# Fitting a nanobody to a cysteine-rich CPCC domain

The surface this nanobody covers combines hydrophobic and aromatic side chains on strands and a helix with polar and charged groups in nearby loops. It belongs to the target, a cysteine-rich CPCC domain-containing protein from Bacillota. The binder meets it with its three variable loops (CDR1, CDR2 and CDR3) and part of its framework. All structures and binding effects here are computed, so experiments might show something different.

Target sequence: MKKRRKLYLPDNNCSNLSEETEVVGNAPCPCCEFFTIPNDGDALAYICPVCFWEIDFFIQSEKETSDQNHGLSLSGARNNYIKYGAVMPELKIYCRSPKESEFPRK

Starting nanobody: QVQLQESGGGLVQAGGSLRLSCAASGSISDVIVVTWYRQAPGKQREWVATMIGEELLYYASSVEGRFTLSRDNAKNTVYLQMNSLKPEDTAVYYCNLFMRENQYWGQGTQVTVSS

Computed backbone of the complex, before any changes:
């Protein structure tokens, strides 16, 4: 049975007696593929610091436009990232380079 | 470290106005993205409006022309001005600030628009 979070909230299960807590690393950003997305990708509304894609669980294909990404589709964002270094050229100034730990390795 | 407190909600008649505030416990000069979301009972949380930097403004089609985002860095506060309110605007409204790679959420403020 799958449950969807609507918004990224740091889930502090510190009173948790089991290992179902946030023992997860980062997941690849759907746009830039660096491992920047927390909670193993279960991070609705989180903004990737490398490319500025905002995580949207409600789009069902890479061509569907995302309201949270202001009408941009994932395929459009990927093309823009290759071309400009961000999902939109005016956002490049807010992006950072990926950290060493964020590179997809292995 | 940054704590957010929304305020300015309440009960208002259709056609009325409210201004929501989101006050931060520290400086917001480093905030890159301001976003408001809302959630009505029994519905999914929905995006309302986003400000990126201080110049890029985006609004959901359901609120465009009626709602206005703004920020006052001197007061460490962001605002959502809501005009021409409709019953379908009834929801808990949440602010989100993105800075220094972290997102910060408030606990929400209730807006109720009566017909």

Numbering runs sequentially along each chain, without an antibody scheme. Each mutant is built on and compared with the working design, the best so far.

## 1. Y58F, F98K and E101V

Briefly, what do Y58F, F98K and E101V do to binding?

Result: They impair predicted binding, so the starting design stays. In CDR3, Val101 gives up the glutamate's salt bridges to target Arg96 and Lys99, while Lys98 keeps target Ile47 but loses Phe52. In CDR2, Phe58 adds target Met88 to its His70 contact. The binder also shifts, making the loss hard to assign to one swap.

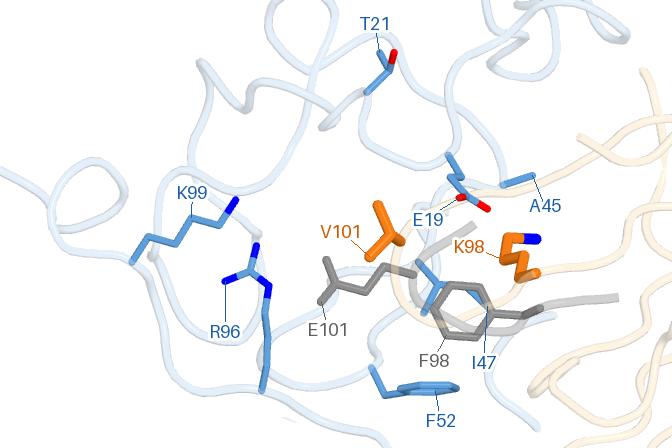
E101V and F98K, with old side chains gray, new ones orange and target residues blue, including Ile47, Phe52, Arg96 and Lys99. Throughout, dashed lines are the polar contacts of just the one model drawn; the description keeps to bonds found in a majority of the models.

## 2. T50V, Y58G and E101F

Does the mutant with T50V, Y58G and E101F enhance binding?

Result: No, it sharply reduces predicted binding. Binder Thr50 and Tyr58 originally rest against target His70, and binder Glu101 supplies salt bridges. Removing a hydroxyl, a ring and a charge together may cost too much, but the mutant cannot be placed reliably.

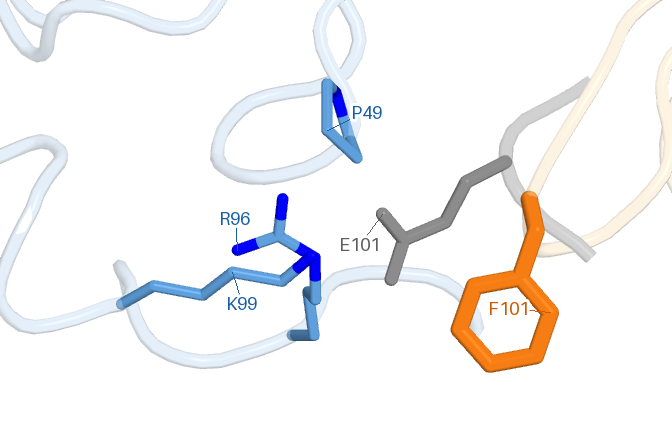
E101F laid onto the earlier design's pose, near target Pro49, Arg96 and Lys99.

## 3. I52Y and E101V

Do I52Y and E101V improve complementarity at the interface?

Result: Yes, modelled binding improves, and both swaps enter the working design. In CDR2, Ile52 touches target Leu91 and Tyr94; its replacement meets target Phe52, His70 and Leu91 and hydrogen-bonds to His70. A ring with a polar tip plausibly suits this partly polar patch.

Binder Val101 trades the salt bridges for contact with target Glu22. The binder repositions, bringing its Trp47 against target His70 and its Leu56 against target Glu90. Neither swap can claim the gain alone.

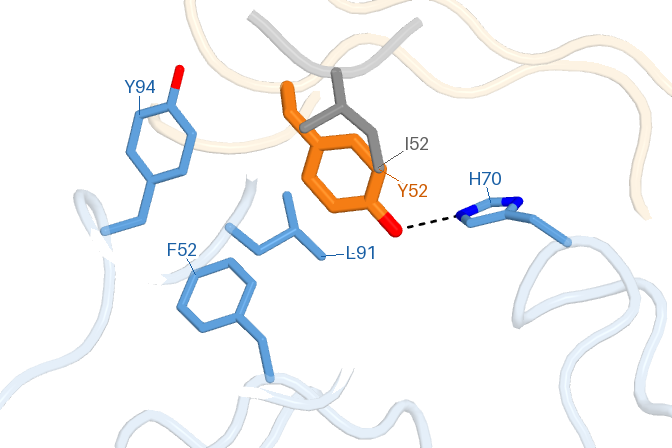
I52Y among target Phe52, His70, Leu91 and Tyr94.

## 4. G53K and Y58I

If the binder carried G53K and Y58I, would binding get stronger?

Result: No, it is predicted to weaken greatly. In CDR2, Lys53 makes fuller contact with target Tyr94 than glycine does, but Ile58 keeps only target His70 and loses Met88. Binder Leu56 also leaves target Glu90. The loop may need the ring's breadth, glycine's flexibility or both.

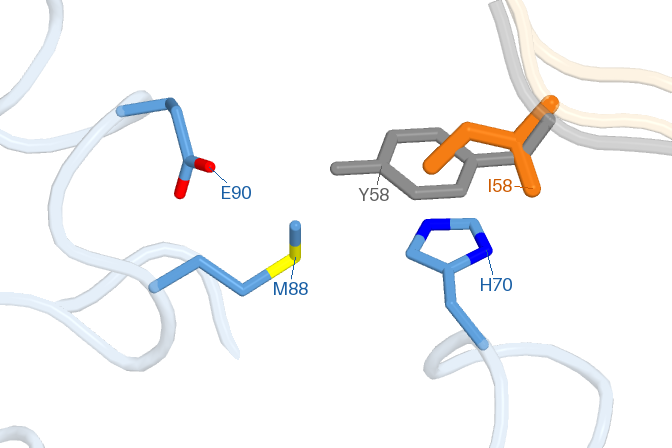
Y58I beside target His70, Met88 and Glu90.

## 5. V33I and Q103K

Which direction does binding move with V33I and Q103K?

Result: Steeply downward, in the prediction. Ile33 in CDR1 still touches target Ile47 and Phe52, and Lys103 in CDR3 still touches target Tyr46. These unchanged partners do not explain the drop.

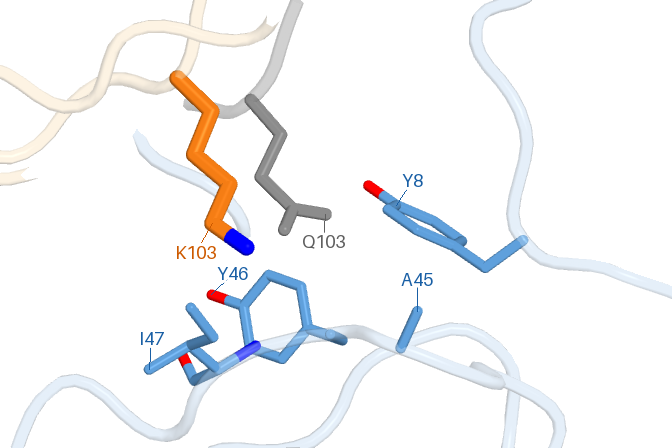
Q103K near target Tyr8, Ala45, Tyr46 and Ile47.

## 6. I32R, Y58R and N102T

In short, how do I32R, Y58R and N102T affect binding?

Result: They severely impair computed binding. Binder Arg32 exchanges packing against target Tyr94 for a hydrogen bond to its backbone, and binder Arg58 exchanges target Met88 for a salt bridge with Glu90. Binder Thr102 bonds to the backbone of target Thr21, while binder Thr50 loses target His70. The new polar links may not repay the lost packing.

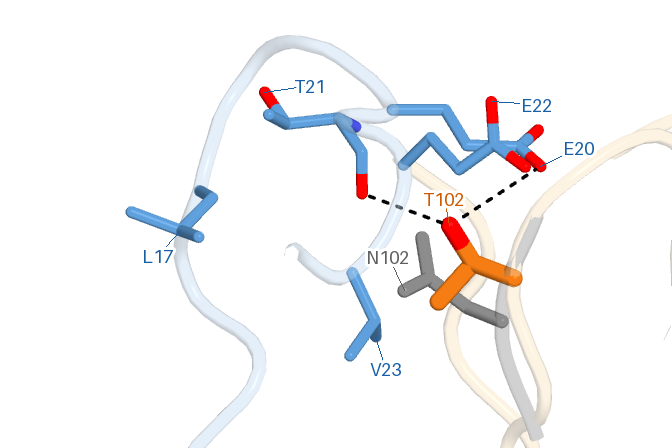
N102T beside target Glu20, Thr21, Glu22 and Val23.

## 7. Y58F and N102I

Does the mutant with Y58F and N102I enhance binding?

Result: No, predicted binding is about the same, and neither swap is kept. Binder Phe58 covers target His70 and Met88 as tyrosine does, suggesting that the hydroxyl is dispensable. Binder position 102 only grazes the target with either side chain.

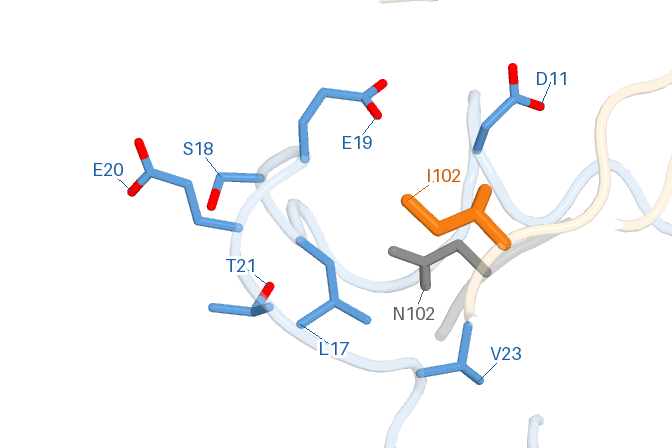
N102I near target Glu20, Thr21 and Val23.

## 8. Y52R, Y58P and V101I

Do Y52R, Y58P and V101I improve the fit at the interface?

Result: No, modelled binding becomes much worse. The swaps remove both CDR2 rings that touch target His70 and enlarge the side chain beside target Glu22. Proline may also distort the backbone, though no dependable bound structure emerges to show this.

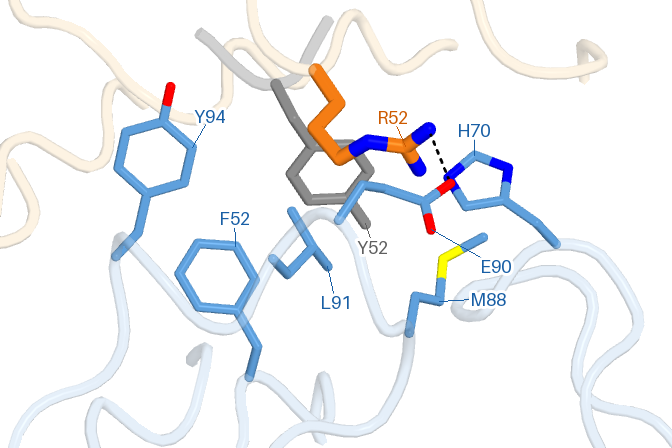
Y52R with target Phe52, His70, Glu90 and Leu91.

## 9. V33I, L56F and V101R

Would a binder carrying V33I, L56F and V101R hold on more strongly?

Result: No, its hold is expected to be far weaker. Larger side chains replace those touching target Ile47 and Phe52, Glu90, and Glu22, respectively. Crowding is possible, but the binder's placement is too uncertain to tell.

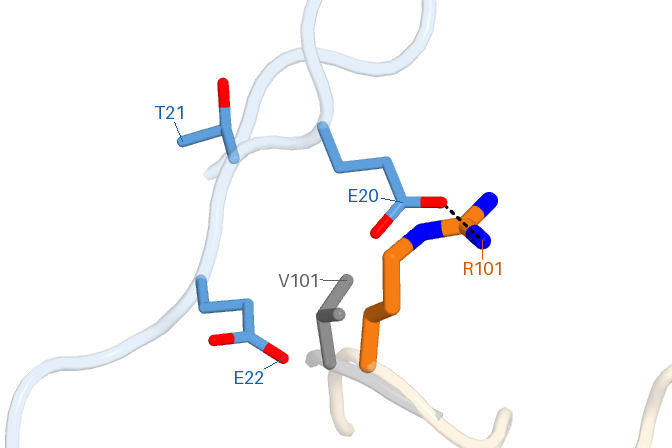
V101R with target Glu20, Thr21 and Glu22.

## 10. V33Y, Y52M and Y58R

Which way does binding go with V33Y, Y52M and Y58R?

Result: Predicted binding falls a long way. A bulky ring replaces the binder's compact valine against target Ile47 and Phe52, and flexible chains replace its rings against target His70. Either change could spoil the fit; the new contacts cannot be established.

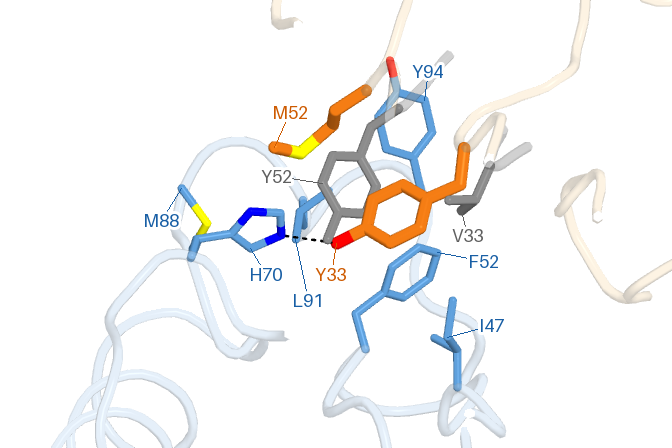
Y52M and V33Y with target Ile47, Phe52, His70 and Leu91.

## 11. I32F, Y52F and N102G

Briefly, what do I32F, Y52F and N102G mean for binding?

Result: They greatly impair it in the model. Binder Phe32 keeps the isoleucine's partners, and Gly102 makes no lasting contact. Binder Phe52 loses both the hydrogen bond to target His70 and contact with the target's own Phe52. The binder shifts, its Gln103 gaining a bond to the backbone of target Ile47. The missing hydroxyl may matter, although it is not tested alone.

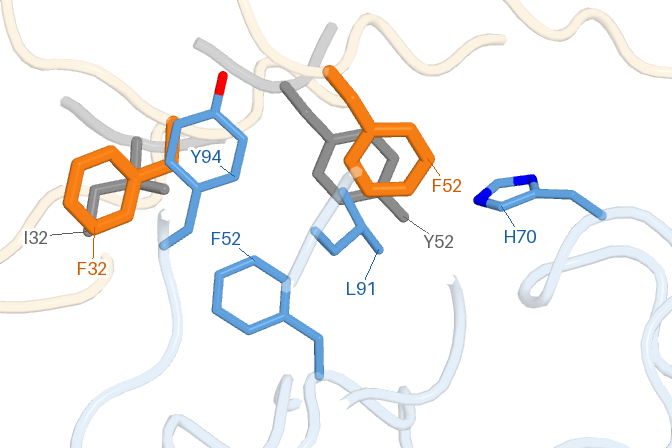
Y52F and I32F among target Phe52, His70, Leu91 and Tyr94.

## 12. Y52L, G53Y and V101N

Does combining Y52L, G53Y and V101N enhance binding?

Result: No, it strongly reduces predicted binding. Binder Tyr53 gains packing along the target helix at Glu90, Leu91 and Tyr94, but binder Leu52 touches only target Met88. The pose changes, with binder Asn101 meeting target Arg96 instead of Glu22. Extra helix contact apparently cannot offset what is lost.

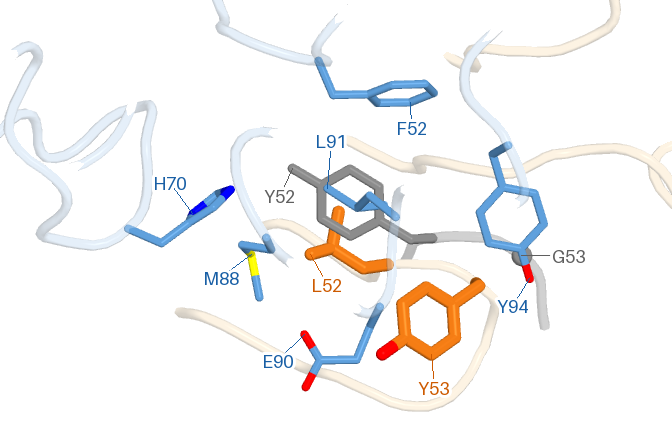
Y52L and G53Y near target His70, Met88, Glu90, Leu91 and Tyr94.

## 13. L56N and V101I

Do L56N and V101I make the surfaces more complementary?

Result: No, computed binding worsens. In CDR2, the more polar Asn56 loses the leucine's contact with target Glu90, which may account for the decline. Binder Ile101 keeps target Glu22, and binder Gln103 gains packing and a hydrogen bond with target Ile47.

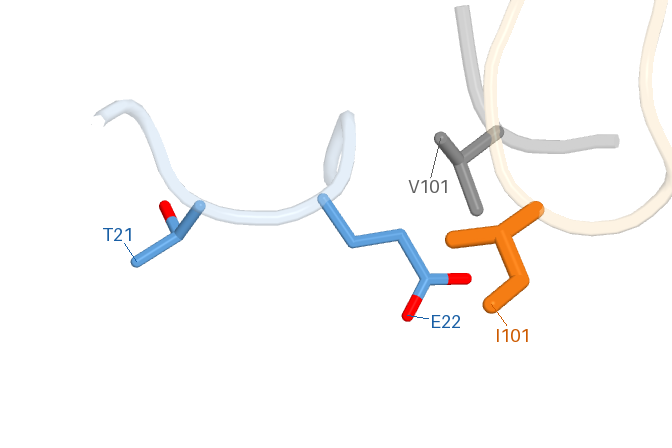
V101I beside target Thr21 and Glu22.

## 14. Y58F, F98K and M99K

If the binder carried Y58F, F98K and M99K, would binding get stronger?

Result: Yes, it is predicted to strengthen, and all three swaps join the working design. Binder Lys98 keeps the contact with target Ile47 and adds a hydrogen bond to the backbone of Ala45. Lysine's hydrocarbon stem and amino tip can serve both roles. Binder Phe58 retains target His70 and Met88, while binder position 99 has no consistent partner before or after.

The new bond is a plausible contributor, but no swap is isolated. Y58F and F98K also appear in the unsuccessful first mutant, so the surrounding sequence seems to matter.

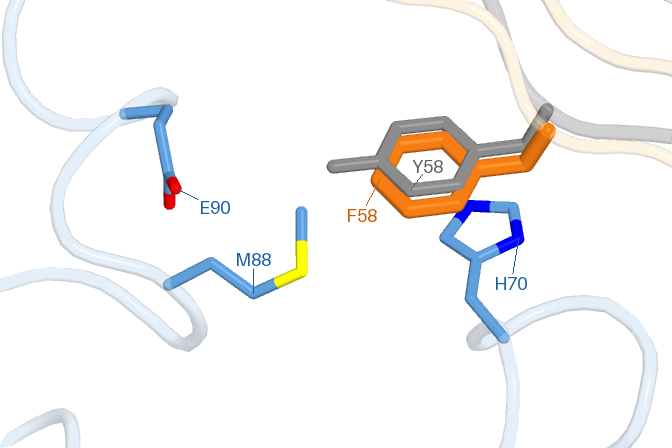
Y58F beside target His70, Met88 and Glu90.

## 15. T50V and F58S

Which direction does binding move with T50V and F58S?

Result: Sharply downward, as modelled. Binder Ser58 loses the ring's contacts with target His70 and Met88. The binder resettles with its Val50 and Thr35 against His70, but its Val33 leaves target Ile47, its Gln44 leaves target Phe58, and its Tyr37 no longer hydrogen-bonds to target Glu54. The ring may help seat the whole interface.

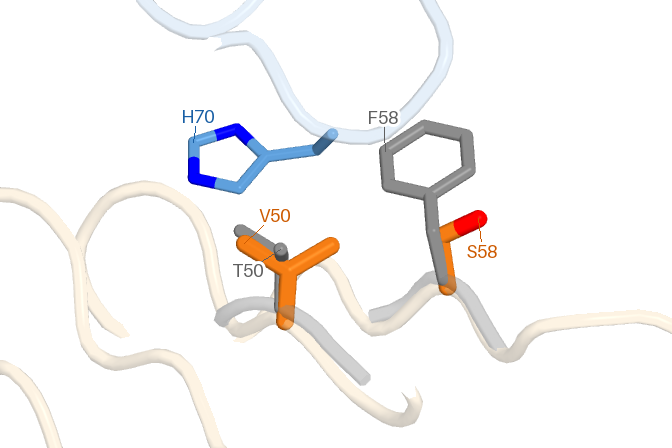
F58S and T50V near target His70, with the old binder laid onto the new pose.

## 16. V33A and F58R

In brief, what do V33A and F58R do to binding?

Result: They impair predicted binding. The smaller binder Ala33 only brushes target Ile47 and loses Phe52. Binder Arg58 again trades target Met88 for a salt bridge with Glu90, and binder Gly53 loses its backbone hydrogen bond to target Tyr94. The charge pair seems insufficient compensation.

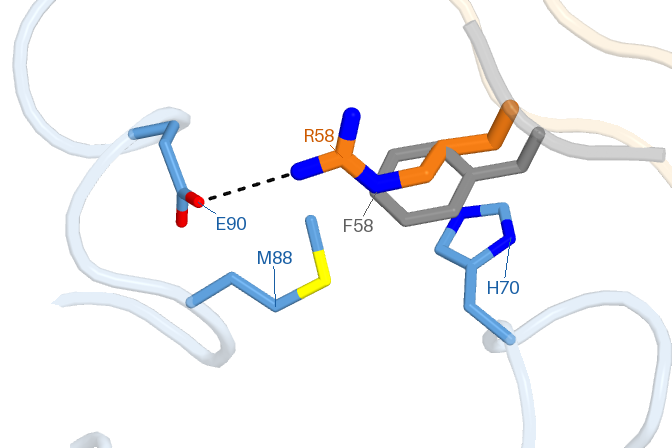
F58R beside target His70, Met88 and Glu90.

## 17. V33Q and V101L

Does the mutant with V33Q and V101L enhance binding?

Result: No, computed binding drops substantially. Binder Gln33 keeps target Ile47 and hydrogen-bonds to Glu54 but loses Phe52. Binder Leu101 keeps target Glu22 but loses Glu20, and the binder moves, its Arg45 parting from target Leu44. A long polar chain may fit poorly where valine meets hydrophobic partners.

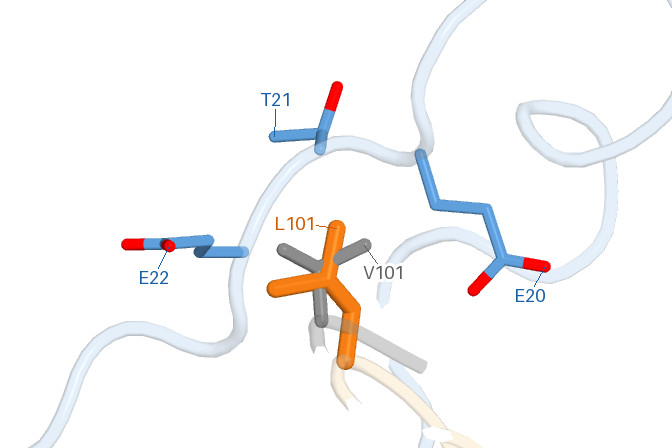
V101L near target Glu20, Thr21 and Glu22.

## What does this target want from a binder?

The best design is mutant 14, carrying I52Y, Y58F, F98K, M99K and E101V. It is predicted to bind far better than the start, with a confidently modelled interface.

Final nanobody: QVQLQESGGGLVQAGGSLRLSCAASGSISDVIVVTWYRQAPGKQREWVATMYGEELLFYASSVEGRFTLSRDNAKNTVYLQMNSLKPEDTAVYYCNLKKRVNQYWGQGTQVTVSS

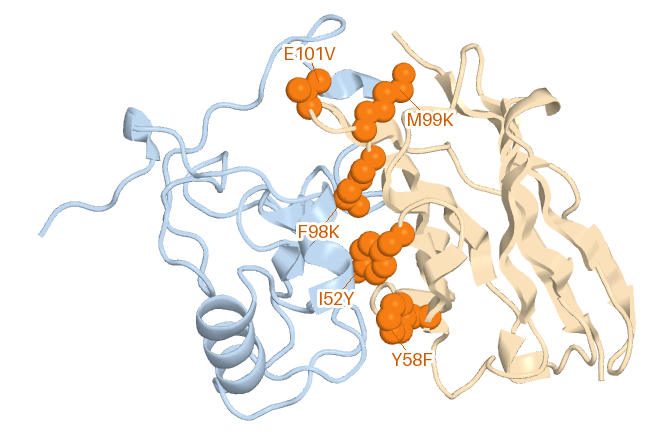
The whole final complex, with the target pale blue, the binder pale orange and side chains that differ from the start as orange spheres.

Every mutant combines swaps, so preferences at single positions are inferences. The predictions favor two CDR2 rings around target His70: tyrosine at binder position 52, which also hydrogen-bonds to it, and phenylalanine or tyrosine at 58, which also reaches target Met88. In CDR1 they favor Ile32 against target Phe52 and Tyr94, and compact Val33 against target Ile47 and Phe52. In CDR3, the favored combination puts Lys98 by target Ala45 and Ile47, and Val101 by target Glu20 and Glu22. Framework Tyr37, Gln44, Arg45, Trp47, Tyr94 and Trp105 extend the interface, though none is varied.

The predictions argue against resizing binder Val33, replacing its Tyr52, Gly53 or Leu56, or removing the ring at 58. They also disfavor giving up hydrophobic packing to gain a salt bridge or hydrogen bond. In the improved designs, the side chains that add a hydrogen bond also pack against the target.